Mutating a minibinder against a WXG100 family protein

The target is a WXG100 family type VII secretion target from Breznakia pachnodae.

Target sequence: MSNMQANYSDLEATGVKVKSTYGGNAGSFMALVNEINSTLNTAQEAWIGNASEEYQRQWEELMPQFRNAAEILEILGTNIETYAKDLANLEAKHSNK

Starting binder: MSEVEEFKEAYKELGEAAKHPELKEQSREALNAVKDLSVLLIEIILEIIPEPFREKLKEKLDKFFEELAKDVSKGVKKLREAEKS

Structure prediction before any mutation:
Amino acid sequence: MSNMQANYSDLEATGVKVKSTYGGNAGSFMALVNEINSTLNTAQEAWIGNASEEYQRQWEELMPQFRNAAEILEILGTNIETYAKDLANLEAKHSNK
Amino acid sequence: MSEVEEFKEAYKELGEAAKHPELKEQSREALNAVKDLSVLLIEIILEIIPEPFREKLKEKLDKFFEELAKDVSKGVKKLREAEKS
């Protein structure tokens, strides 16, 4: 593997991490969002009064936006991965000619 | 806040390093979307999350962006090294 091919492989791995480790419904961004959600549920069980319910409603209205952000990260990671593969393929074609 | 700035810089550098016009534009769109949501997450932690939990959650948010920025910056560094060989 050439030094350029190794660097493109490392960029591809970065794309996979953004797609799958950080992004997507199962990535660490959503894990943090879900931990915040669990924290609010635990605090609500301990709370008395209307303030807890109002905070929970605001959080629930924002949840679709957080899931969209995780999807954006997944798409970005996929695009980085594709770009790295395209660069590797282009470099391979240039070297064969 | 400084971790979010590191993340924004790493994504900006990715967009500048990518010579592909479509990926450059997609990187900018992703940066804007993630920036807006980062501000919102910080506001939620400071204003909505109860006091006993704020510090731990803020630390996890900062660490998420720090780690993401570092990984993206490593990828950009590898791309730039390949372009110099």

The structures and binding effects described here all come from computation, and none has been measured.

1. The starting design is the first baseline. What does Lys74Tyr do in the binder's third helix, where the lysine has no steady target contact? Prediction: The mutant is a better predicted binder and becomes the baseline. Tyr74 rests against the target's Asp10, so the ring probably adds contact surface at a previously unused position.

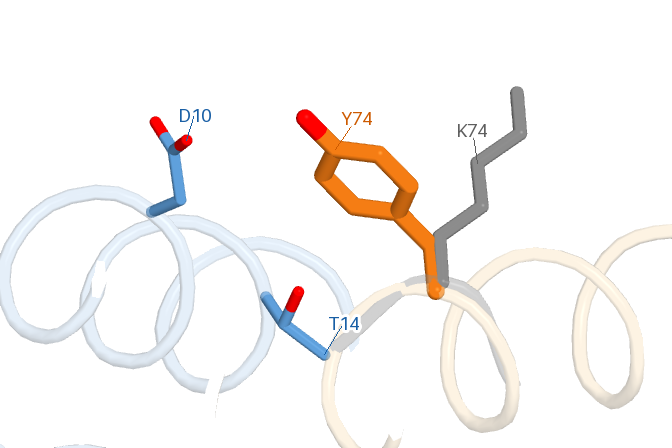
Lys74Tyr beside target Asp10 and Thr14, with the old side chain gray, the new one orange and target residues blue. Here and below, any dashes link polar atoms that lie close in one sampled model; the text goes by what most predictions agree on, which may be fewer bonds.

2. Binder Leu68 lies against target Val18 and Tyr22, while Val72 grazes Thr14 and Val18. How do Leu68Phe and Val72Leu fare together? Prediction: The pair scores below the baseline. Phe68 additionally reaches target Leu73, but Leu72 gains nothing, and the binder's first helix loses contacts with target Ile80 and Tyr83. The extra bulk may disturb the fit.

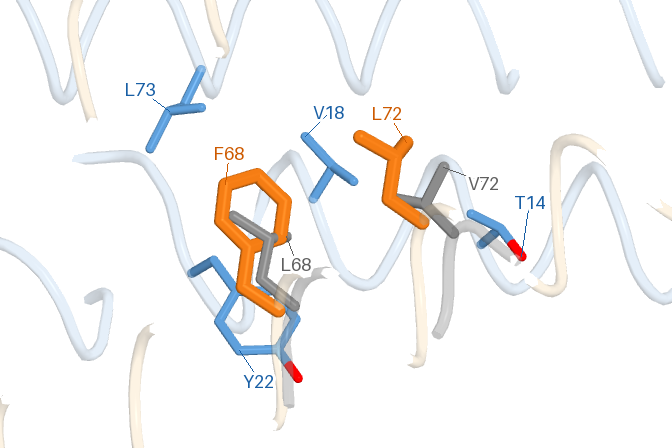
Leu68Phe and Val72Leu near target Thr14, Val18, Tyr22 and Leu73.

3. What about Leu68Ile with Ala82Val, where the leucine meets target Val18 and Tyr22 and the alanine meets Met4 and Tyr8? Prediction: This is a poorer predicted binder. Val82 adds target Asn7, while Ile68 loses Val18. Leucine's shape may suit position 68 better, though neither mutation is tried alone.

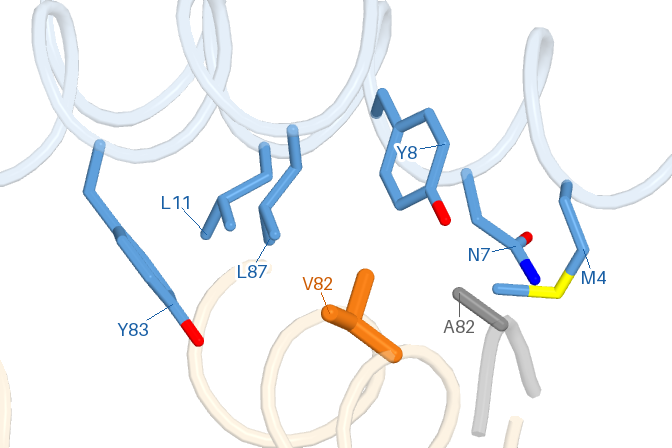
Ala82Val near target Met4, Asn7 and Tyr8, with the old binder laid onto the new pose.

4. Gln26, in the binder's second helix, hydrogen-bonds to target Asn79. What follows from Gln26Thr? Prediction: The design scores below the baseline. Threonine keeps the bond, but binder Tyr11 loses target Ile80, and the backbone of binder Ala18 loses its hydrogen bond to target Tyr83. A shorter side chain may reach Asn79 only at some cost to the surrounding fit.

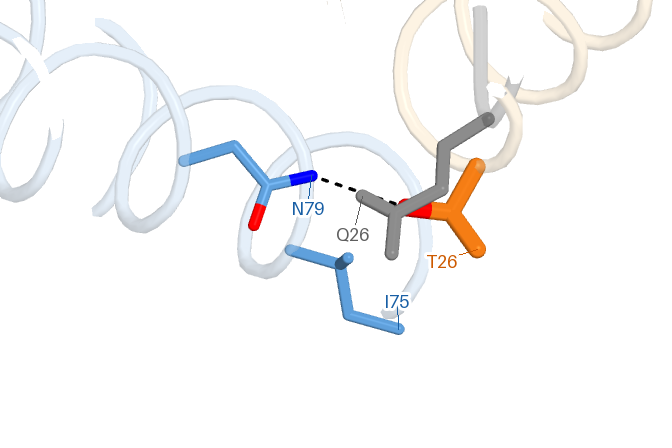
Gln26Thr beside target Ile75 and Asn79.

5. Binder Val34 only brushes target Ile72, and Ala82 sits against Met4 and Tyr8. What do Val34Thr and Ala82Ile bring? Prediction: They give a better predicted binder, and both carry forward. Thr34 has no steady contact, whereas Ile82 touches target Met4, Asn7, Tyr8 and Leu11. Fuller coverage of this largely hydrophobic patch could contribute, but other contacts change too, and the mutations' effects cannot be separated.

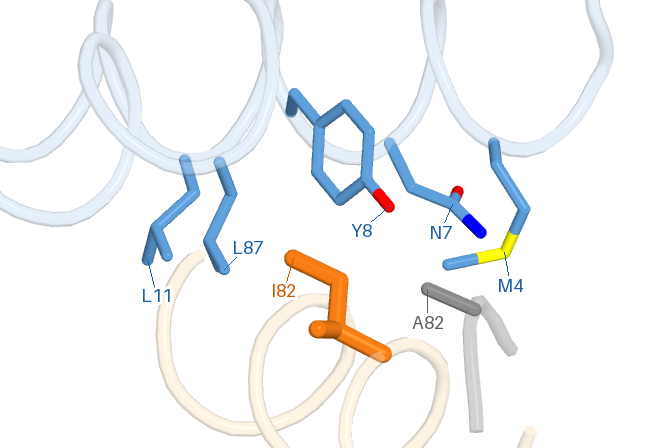
Ala82Ile near target Met4, Asn7, Tyr8 and Leu11, with the old binder laid onto the new pose.

6. How does the binder respond to Leu23Gln and Ile49Tyr, given that Leu23 contacts target Asn79, Ile80 and Tyr83, and the loop residue Ile49 contacts Thr39 and Leu40? Prediction: It scores far below the baseline. The binder changes position, Gln23 has no stable partner, and Tyr49 retains only target Leu40. Polar glutamine and bulky tyrosine may be poor substitutes for two aliphatic anchors.

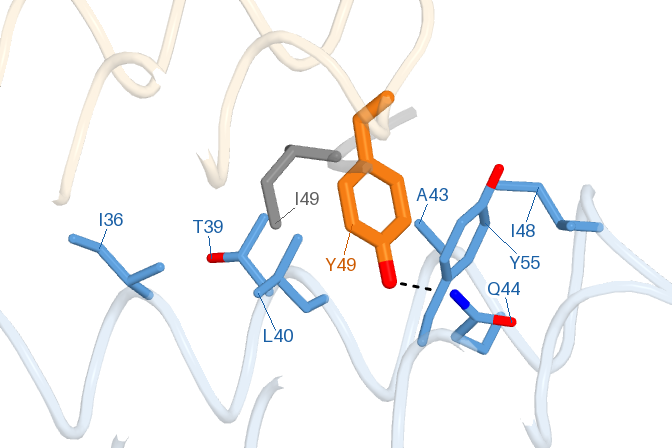
Ile49Tyr near target Ile36, Thr39, Leu40 and Ala43.

7. Binder Glu47 scarcely reaches target Tyr55. What is the effect of reversing its charge with Glu47Lys? Prediction: The result is a poorer predicted binder. Lys47 makes no steady contact, and binder Ala33 parts from target Ala69. These small changes do not clearly explain the drop.

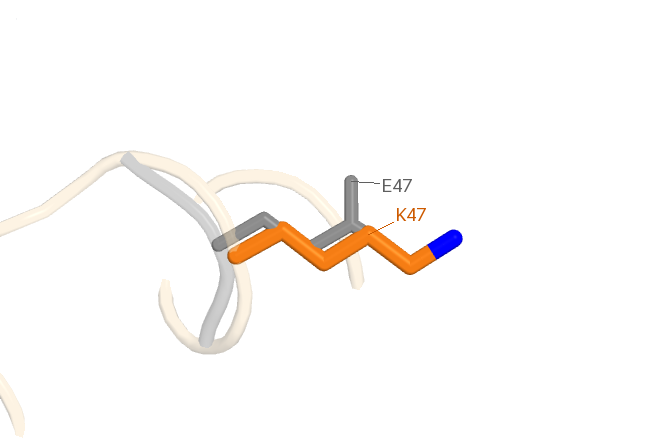
Glu47Lys, with no target residue close enough to be drawn.

8. Binder Leu14 touches target Leu76, and Ala33 touches Ala69. What happens with Leu14Phe and Ala33Gly? Prediction: The double mutant scores below the baseline. Phe14 exchanges target Leu76 for Ile80, and Gly33 loses contact. Glycine removes a packing methyl group and tends to loosen helices, which may be part of the cost.

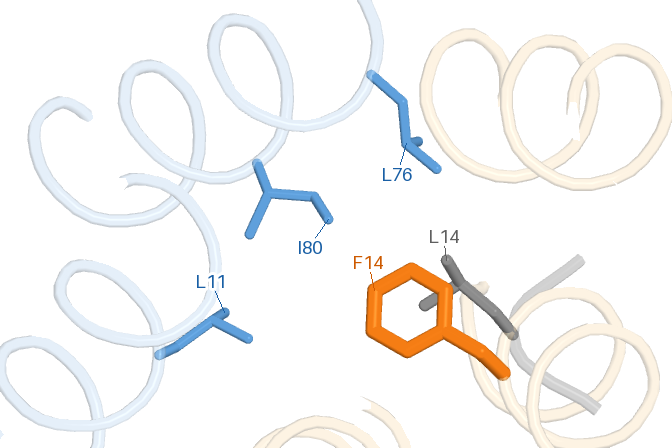
Leu14Phe near target Leu11, Leu76 and Ile80.

9. Binder Ser27 skims target Leu76, while Lys78 forms a hydrogen bond with Asn7 and a salt bridge with Asp10. How do Ser27Val and Lys78Tyr perform? Prediction: They make a far poorer predicted binder. The pose moves, Val27 finds no steady partner, and Tyr78 lies against target Leu11 instead. Losing both of lysine's polar links is a plausible cause, although Val27 may share responsibility.

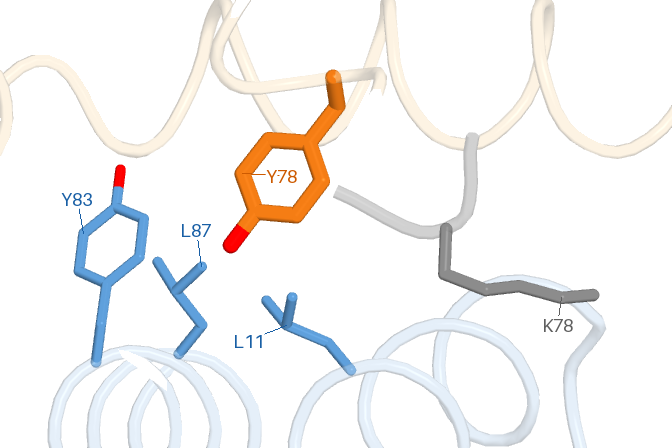
Lys78Tyr near target Leu11, Tyr83 and Leu87, with the old binder laid onto the new pose.

10. In the binder's third helix, Leu57 covers target Glu35, Ile36 and Thr39, and Leu61 meets Leu32. What comes of Leu57Thr with Leu61Ser? Prediction: The design scores far below the baseline. Thr57 keeps only target Ile36, and Ser61 hardly reaches Leu32. Small polar side chains probably leave this hydrophobic stretch poorly covered.

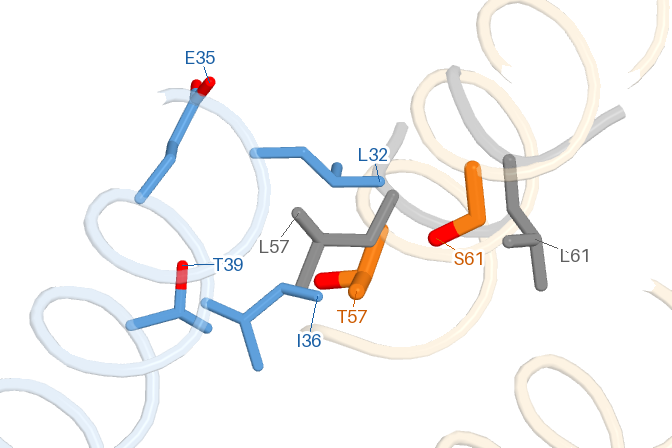
Leu57Thr and Leu61Ser facing target Leu32, Glu35, Ile36 and Thr39.

11. What does Ser27Leu do alone, replacing a serine that lightly touches target Leu76? Prediction: It yields a poorer predicted binder. Leu27 reaches target Ile80, but the binder shifts and its His20 loses target Tyr83. Both valine and leucine here accompany a changed pose, suggesting that the position has little spare room.

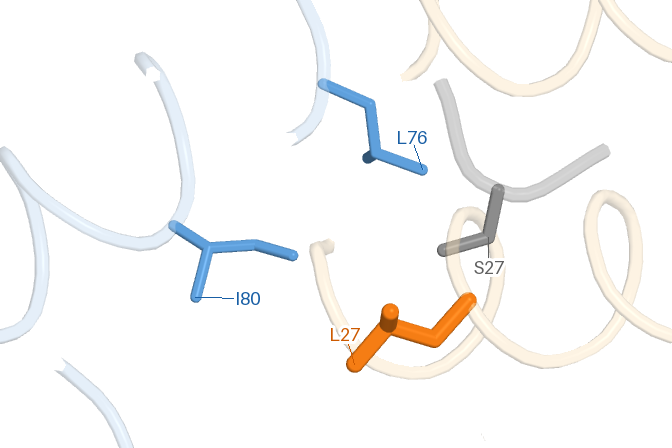
Ser27Leu beside target Leu76 and Ile80.

12. Binder Lys56 just grazes target Glu35, with which Lys60 forms a salt bridge. How do Lys56His and Lys60Tyr compare? Prediction: The pair scores far below the baseline. No reliable arrangement of the complex emerges, so new contacts cannot be assigned. Removing positive charge beside the acidic Glu35 is a possible reason.

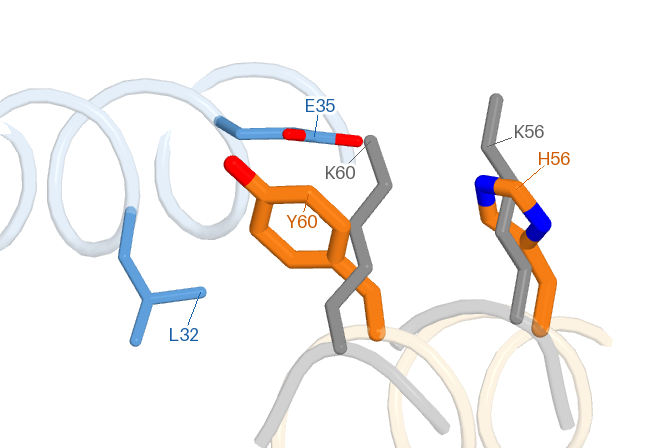
Lys60Tyr and Lys56His near target Leu32 and Glu35.

13. Binder Tyr11 rests on target Leu73, and Leu37 on Phe66. What results from Tyr11His and Leu37Ala? Prediction: The mutant is a better predicted binder, and both mutations join the baseline. His11 has no steady contact, while Ala37 meets target Phe29 and Phe66. In the binder's first helix, Ala10 gains target His94, and Leu14 gains Leu90 and Glu91. The smaller side chains may let the helices settle differently, though neither can be credited alone.

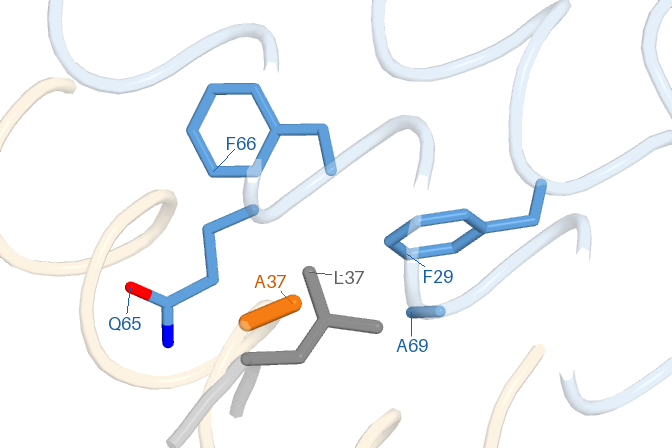
Leu37Ala among target Phe29, Gln65, Phe66 and Ala69.

14. Binder Phe64 nestles among target Tyr22, Ser28, Phe29 and Leu32. What does adding a hydroxyl through Phe64Tyr change? Prediction: The mutant scores far below the baseline. Tyr64 keeps the same neighbors, but binder Ser27 loses target Leu76 and Thr34 loses Phe29. The hydroxyl is probably costly to bury in this mostly nonpolar pocket without a hydrogen-bond partner.

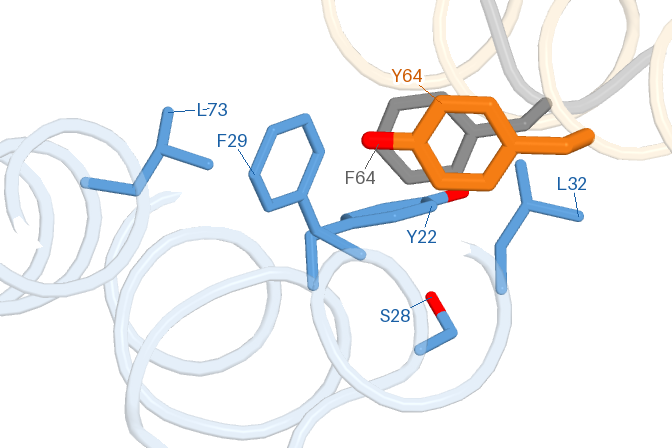
Phe64Tyr among target Tyr22, Ser28, Phe29, Leu32 and Leu73.

15. At the end of the binder's second helix, Ile48 contacts target Leu40 and Tyr55. How does Ile48Tyr fare? Prediction: It scores above the baseline and is carried forward. Tyr48 preserves both contacts and adds a hydrogen bond to target Gln58. The site seems to suit a ring that packs while its hydroxyl finds a polar partner.

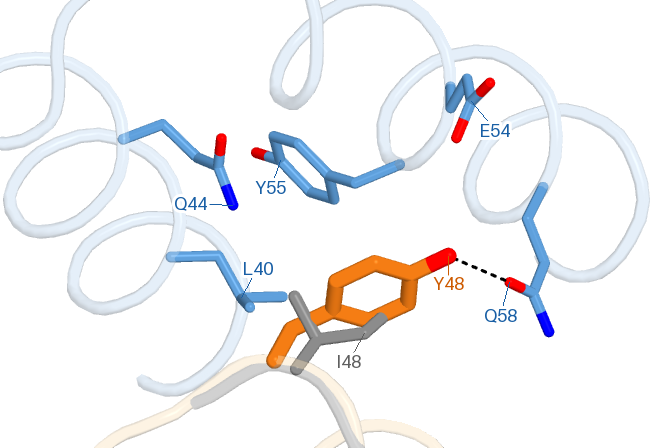
Ile48Tyr near target Leu40, Tyr55 and Gln58.

16. His20, in a binder loop, leans on target Tyr83. What difference does His20Pro make? Prediction: The mutant scores about level with the baseline, which stays unchanged. Pro20 also rests on target Tyr83, perhaps standing in for histidine, although binder Ala18 loses its backbone hydrogen bond to that tyrosine and Leu14 loses target Glu91.

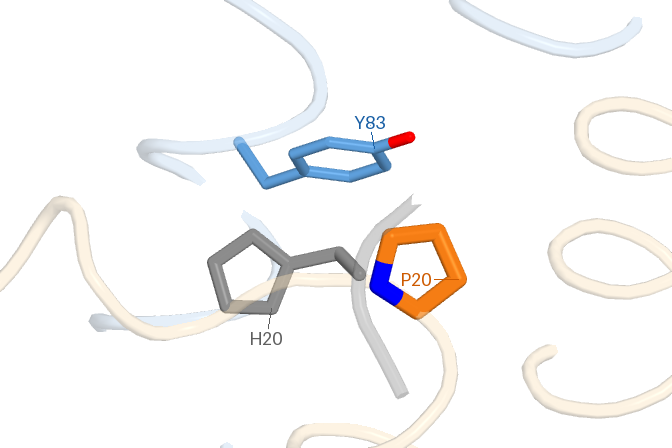
His20Pro beside target Tyr83.

17. Binder Gln26 hydrogen-bonds to target Asn79, and Arg28 has no steady target contact. What do Gln26Thr and Arg28Leu do together? Prediction: They produce a far poorer predicted binder. Thr26 touches target Leu76 but lacks the Asn79 bond, binder Ala30 loses Leu76, and Leu28 stays off the interface. As in trial 4, glutamine's reach may matter, though the arginine's removal could add to the drop.

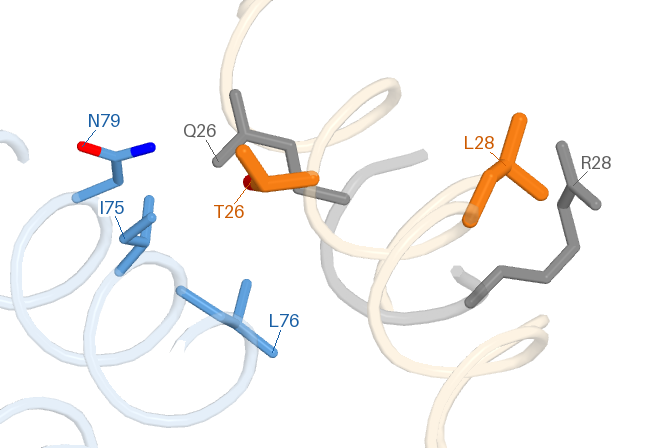
Gln26Thr and Arg28Leu, with target Ile75, Leu76 and Asn79.

The best design comes from trial 15 and carries Tyr11His, Val34Thr, Leu37Ala, Ile48Tyr, Lys74Tyr and Ala82Ile. It is a far better predicted binder than the starting design, and its interface is modelled with confidence.

Best binder: MSEVEEFKEAHKELGEAAKHPELKEQSREALNATKDASVLLIEIILEYIPEPFREKLKEKLDKFFEELAKDVSYGVKKLREIEKS

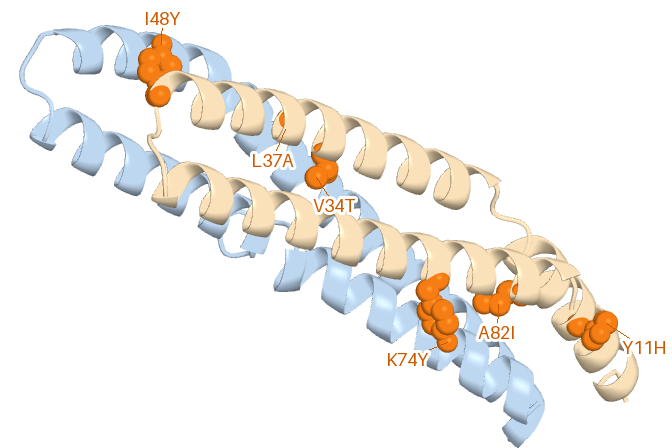
The whole final complex, with the target pale blue, the binder pale orange and side chains that differ from the start as orange spheres.

What does this target want from a binder? The predictions favor a long hydrophobic face. Binder Phe64 fills the pocket by target Tyr22 and Phe29, Leu41 and Ile44 meet Trp59, and Leu57 covers Ile36. Aliphatic side chains at binder positions 23, 49, 68 and 82 extend that face, and Leu14 reaches target Leu87 and Leu90. Small residues fit at binder positions 27 and 37.

Around this face, the predictions favor polar groups with partners: binder Gln26 with target Asn79, Tyr48 with Gln58, Lys60 with Glu35, Asp71 with Lys17, and Tyr74 and Lys78 with Asp10. They disfavor a hydroxyl on Phe64, a larger hydrophobic residue at 27, threonine at 26 and lysine at 47. On the less certain evidence of paired mutations, they also argue against making the hydrophobic anchors polar or replacing the salt-bridging lysines.